The starting design was an 80-residue minibinder modelled against a putative pterin-4-alpha-carbinolamine dehydratase from Mycobacterium sp. Its first helix lay along a helix of the target, and its third strand paired with a target strand.

Target sequence: MAVLTDDQVDAALPELGGWERADGALRRSVKFPAFLDGIEAVRRVAERAEAKDHHPDIDIRWRTVTFVLVTHSEGGITEKDLQMAREIDEILDR

Starting design: MSKLRKELIKEAYKLFDDLAKIFNAKEGNEYLFEPYEEEEEDEDGKVLVAVRELYRKEKGSFKFKSILRIYIPSYLNENQ

This is the structural model for those sequences.
Amino acid sequence: MAVLTDDQVDAALPELGGWERADGALRRSVKFPAFLDGIEAVRRVAERAEAKDHHPDIDIRWRTVTFVLVTHSEGGITEKDLQMAREIDEILDR
Amino acid sequence: MSKLRKELIKEAYKLFDDLAKIFNAKEGNEYLFEPYEEEEEDEDGKVLVAVRELYRKEKGSFKFKSILRIYIPSYLNENQ
């Protein structure tokens, strides 16, 4: 699986919901109405990530959850990261 | 520790238990749950933050990598 160039990633970003390229990774932050809403979202994302065998880094700060996607074994953003970002969008934007 | 903060930490542990069940349903994943606290600084001074962290040992690796962190600041009840 090939690491995508910055131009390739930037071209894909408009099709995603609120993801940006940051520090060599894809990042999306979401603020939920309550802490437990974020916890439930994380549970659903984790189930999907395990099913797809590709996991984001997840940071929960009170009601704000940040998802970070990068393919560490390749040292950059790959198509797996874009696919997982779409899966996360589907969970968050329902 | 405030009542709200204790309840949020309890919910974090419930999440980690659920994730361990989901992840261990698959072949040979290993997970480590680690509680700790750290000091962070914001506009109002230093704030003690409870951190609950989930690590996963990836296939073919000797090291656990952090995959989930929950930060619960002490100010959630005392400053609201």

On the binder helix, Leu8 rested against target Phe35 and Trp62, Leu15 against target Ile39, Val42 and Arg43, and Leu19, Ile22 and Phe23 around target Ala46 and Glu50. Binder Asp18 formed a salt bridge with target Arg43. On the strand, binder Ile67, Arg69 and Tyr71 shared backbone hydrogen bonds with target Ile58, Ile60 and Trp62. All structures and binding effects described here were computed, not measured.

The binder with F23Y was expected to bind less avidly than the parent sequence. Tyr23 kept the contacts of Phe23 with target Ala46 and Glu50 and also reached target His55. The added contact did not explain the loss, although a hydroxyl may be costly to bury here. The parent sequence was retained.

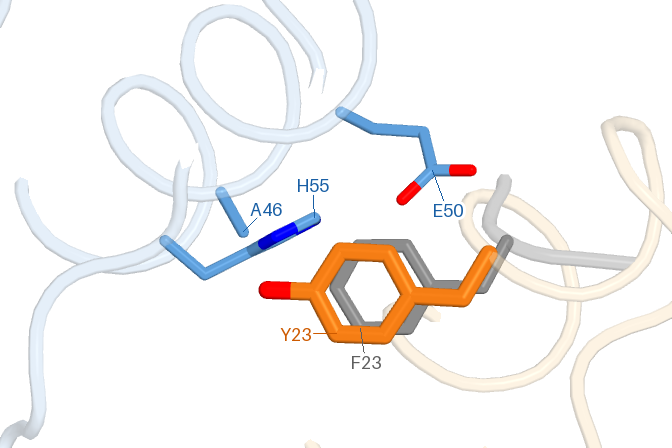
F23Y is shown with target Ala46, Glu50 and His55, with the old side chain gray, the new one orange and target residues blue. Dashes in these pictures mark polar contacts in a single prediction; some don't hold up in repeat predictions, and the text doesn't count them.

The design with K26N and I67V was predicted to bind about as well as the parent sequence. In the binder loop, Lys26 had leaned on target Glu50, whereas Asn26 hydrogen-bonded to target Glu50 and Asp53. Binder Val67 preserved the backbone pairing with target Ile58, as befits another strand-favoring residue. Neither substitution was carried forward from this design.

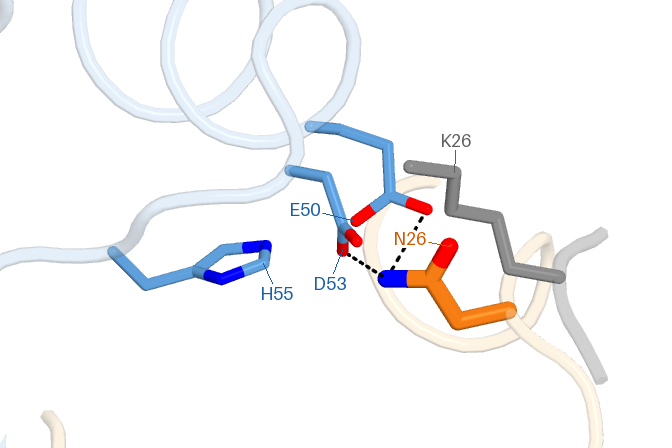
K26N is shown with target Glu50, Asp53 and His55, with the old binder superimposed on the new pose.

Once I22A was introduced, the design became a far weaker binder in the prediction. Binder Ile22 had contacted target Glu50, but with alanine no reliable placement of the binder emerged. The larger hydrophobic side chain may have helped seat the end of the helix, and isoleucine was kept.

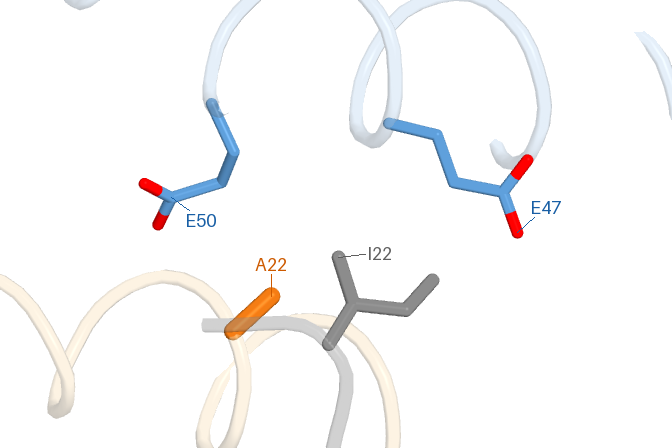
I22A is shown with target Glu47 and Glu50.

L8M was predicted to leave the binder about as able to bind the target as before. Leu8 had touched target Phe35 and Trp62, while Met8 kept only Phe35. This aromatic patch appeared to tolerate either hydrophobic side chain, and the parent sequence stayed unchanged.

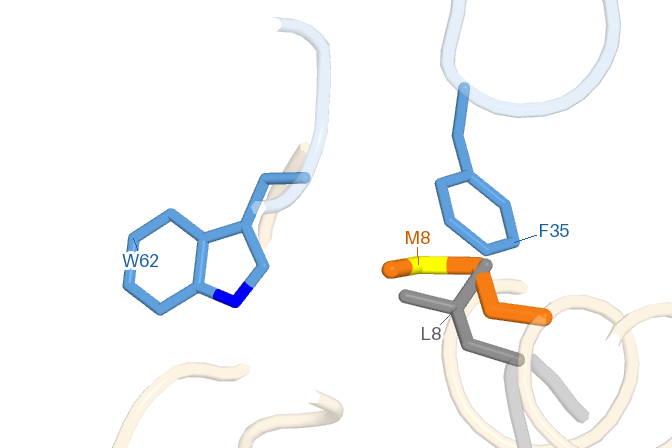
L8M is shown with target Phe35 and Trp62.

Grafting L8M, E27P and E34K onto the parent sequence greatly improved its modelled grip on the target. Binder position 8 now met target Phe35 and Leu36 in place of Phe35 and Trp62. Binder Glu7 reached target Leu36, binder Pro73 met target Phe35, and binder Glu38 formed a salt bridge with target Arg61, while binder Leu19 and Ile22 eased away from target Ala46 and Glu50. Neither binder position 27, in a loop, nor 34, in the first strand, held a persistent target contact before or after. Since L8M alone had been neutral, the gain probably required one or both of these substitutions, perhaps through a stiffer loop or altered charge balance. This design became the parent sequence.

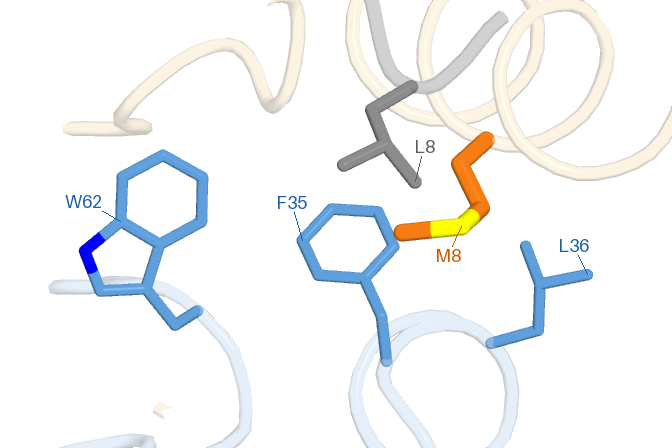
L8M is shown with target Phe35, Leu36 and Trp62.

The binder with R5I and F23Y was expected to bind far less avidly than the parent sequence. Binder helix position 5 had no lasting target contact with either side chain. Phe23 had by now rested only on target His55, whereas Tyr23 added target Ala46 and Glu50. The binder moved, and its Glu7 and Met8 lost target Leu36. This design alone could not separate the two substitutions, and neither was kept.

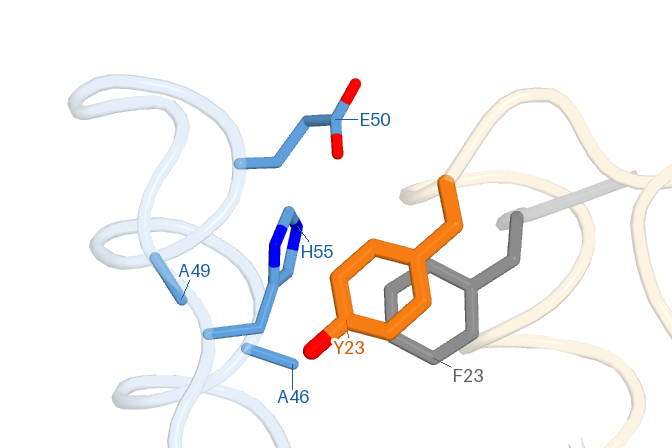
F23Y is shown with target Ala46, Ala49, Glu50 and His55, with the old binder superimposed on the new pose.

The design with F23Y alone was predicted to bind far worse than the parent sequence. Tyr23 again spread from target His55 onto Ala46 and Glu50, and the repositioned binder lost the same contacts with target Leu36. Tyrosine was thus sufficient for a large loss without R5I, possibly because its hydroxyl could not be accommodated where phenylalanine fitted. Phe23 was retained.

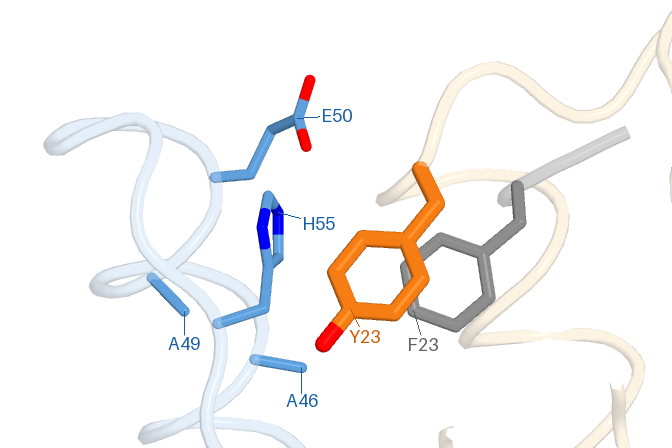
F23Y is shown against target Ala46, Ala49, Glu50 and His55, with the old binder overlaid on the new pose.

Once I70M and Y71A were introduced into the third strand, the design became a much weaker binder by computation. Met70 lay against target Ile60, as Ile70 had. Ala71 kept the backbone pairing with target Ile60 and extended it to Trp62, but lost the packing and hydrogen bond that Tyr71 had made with target Arg61. Removal of the ring was a plausible cause, though it was not isolated from I70M. Both were discarded.

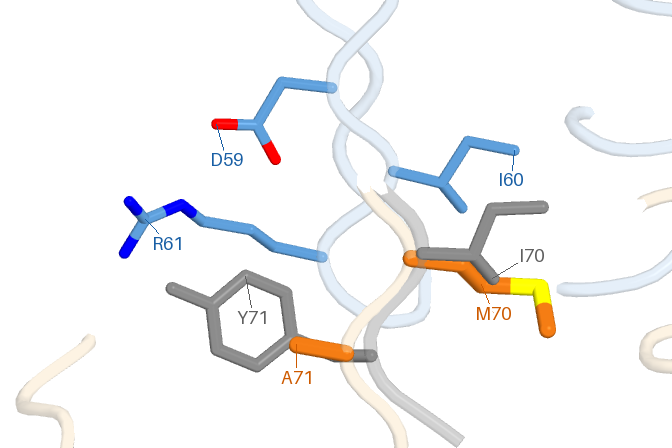
Y71A and I70M are shown with target Asp59, Ile60 and Arg61.

Together, L15E, Y71Q and I72L were predicted to leave the binder far less able to bind. Leu15 had covered target Ile39, Val42 and Arg43, whereas Glu15 met Leu36 and Ile39 in a displaced pose. Gln71 kept its backbone pairing and still lay against target Arg61, but lost the hydrogen bond to it. Leu72 settled on target Trp62, which Ile72 had only grazed. A carboxylate on a hydrophobic patch was probably unfavorable, although the individual effects were unresolved. None was carried forward.

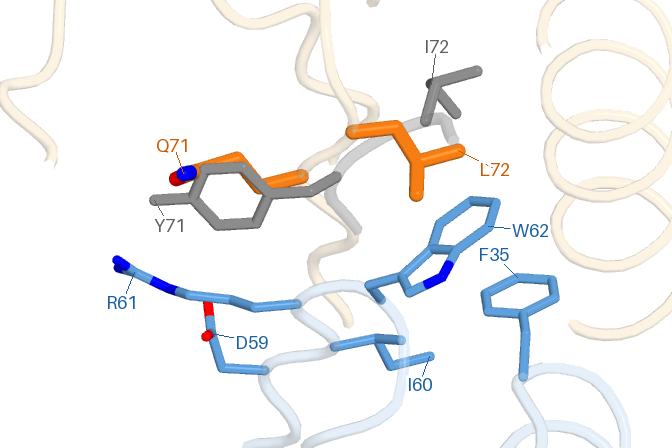
Y71Q and I72L are shown with target Phe35, Asp59, Ile60, Arg61 and Trp62.

Grafting N29K onto the parent sequence loosened its predicted grip. In the binder loop, Asn29 had made no stable target contact, and Lys29 only brushed target Glu50 and Asp53 despite its complementary charge. The binder shifted, gaining contact with target Trp62 through Met8 but losing that of Ala12 with target Phe35. Nearby acidic residues were apparently not enough to reward a lysine, and Asn29 was kept.

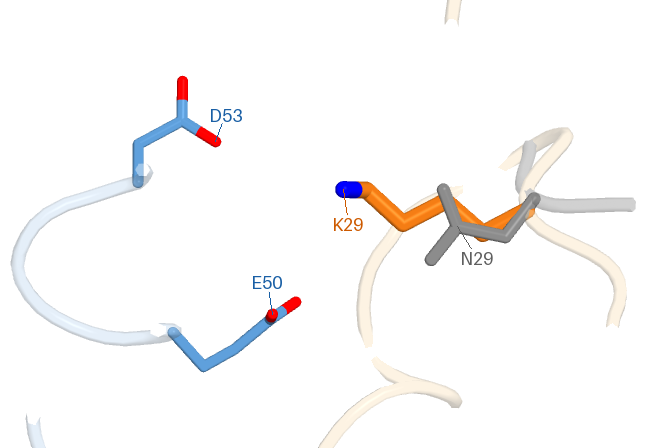
N29K is shown with target Glu50 and Asp53, with the old binder superimposed on the new pose.

The binder with L19I was expected to bind much less avidly than the parent sequence. Leu19 had lightly touched target Val42 and Ala46, and Ile19 sat more fully on Ala46, but the pose changed and binder Glu7 and Met8 left target Leu36. The contacts did not readily explain so large a loss; a beta-branched side chain may have suited this helical position poorly. Leu19 was retained.

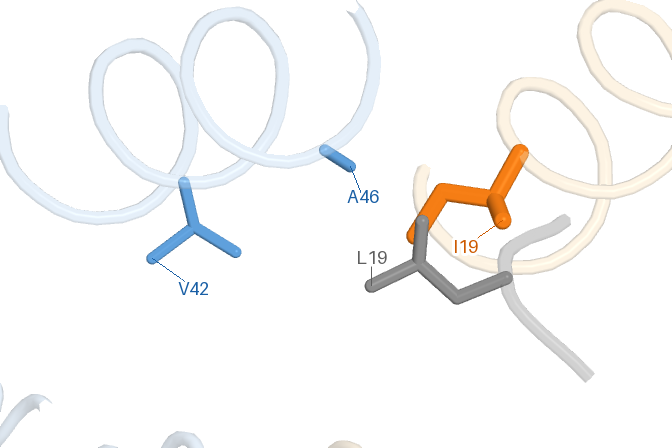
L19I is shown with target Val42 and Ala46.

The design with K65V was predicted to bind better than the parent sequence. In the third strand, Lys65 had lain against target His72, whereas Val65 met target His55. Valine favors strands and may have offered the histidine ring a compact, uncharged surface. The binder moved, bringing its Leu4 and Met8 onto target Trp62 and its Leu19 onto target Ala46. Binder Glu7 and Met8 lost target Leu36 here too, so that change alone was unlikely to explain the earlier losses. This design became the parent sequence.

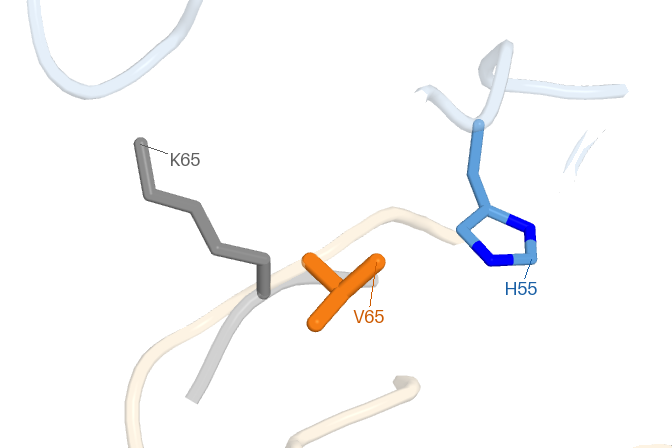
K65V is shown with target His55, with the old binder superimposed on the new pose.

Once R5Q and K26N were introduced, the design became a slightly tighter binder in the model. Binder position 5 remained without a persistent target contact, while position 26 exchanged a salt bridge with target Glu50 for a hydrogen bond. Binder Ile70 gained target Phe35, and binder Leu68 lost target Ile58 and Ile60. The small gain could not be assigned to either substitution, and both entered the parent sequence.

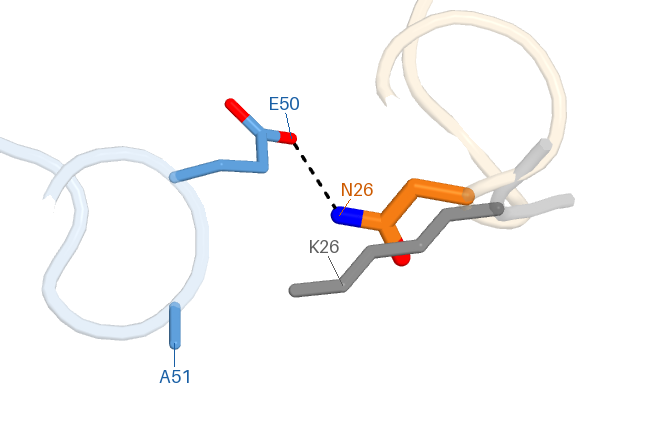
K26N is shown with target Glu50 and Ala51.

Together, F16A, L19A and F23Y were predicted to leave the binder much less able to bind. On the binder helix, Ala19 lost the contacts of Leu19 with target Arg43 and Ala46, while Tyr23 met the same target residues as Phe23. Binder position 16 had no lasting target contact in either form, though its ring may have supported the fold. Lost hydrophobic bulk and the previously unfavorable tyrosine could both have contributed, and none of the substitutions was kept.

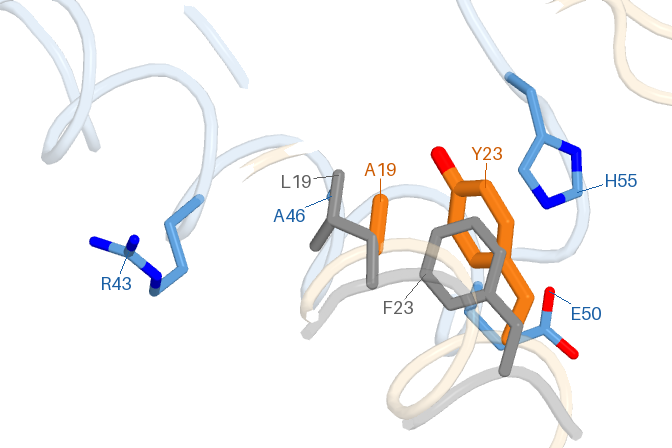
F23Y and L19A are shown with target Arg43, Ala46, Glu50 and His55.

The best design overall carried R5Q, L8M, K26N, E27P, E34K and K65V. It was predicted to bind far better than the starting design, with a confidently modelled interface.

Final sequence: MSKLQKEMIKEAYKLFDDLAKIFNANPGNEYLFKPYEEEEEDEDGKVLVAVRELYRKEKGSFKFVSILRIYIPSYLNENQ

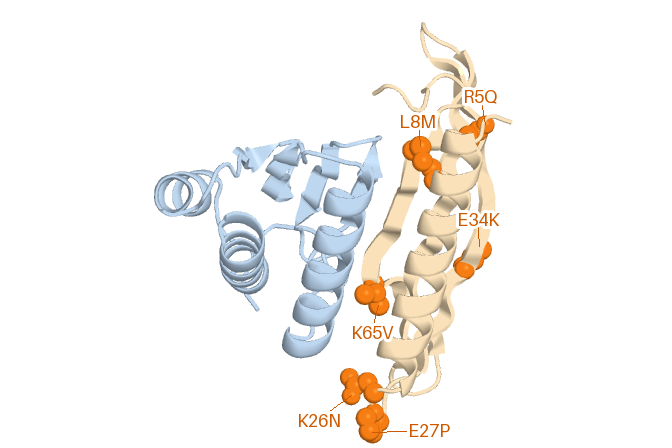
The final complex is shown with the target pale blue, the binder pale orange and side chains that differ from the start as orange spheres.

The predictions favored a binder that laid a hydrophobic helix face along the target: methionine or leucine at position 8 against target Phe35 and Trp62, leucines at 15 and 19 over target Ile39 through Ala46, isoleucine at 22, and phenylalanine at 23 against target Ala46, Glu50 and His55. Polar partners bordered this face, with binder Asp18 meeting target Arg43 and binder Asn26, Asn29 and Tyr31 hydrogen-bonding to target Glu50. The favored binder strand paired through positions 67, 69 and 71 with target Ile58 and Ile60, and presented Val65 to target His55, Arg69 to target Asp59, Ile70 to target Phe35 and Ile60, and Tyr71 to target Arg61. Binder Pro27 and Lys34 were favored in combination with Met8, despite lacking stable target contacts. Within the binder, the predictions disfavored tyrosine at 23, alanine at 22, isoleucine at 19 and lysine at 29, as well as combinations that placed a charge at 15, reduced 16 and 19 to alanine, or removed the ring at 71.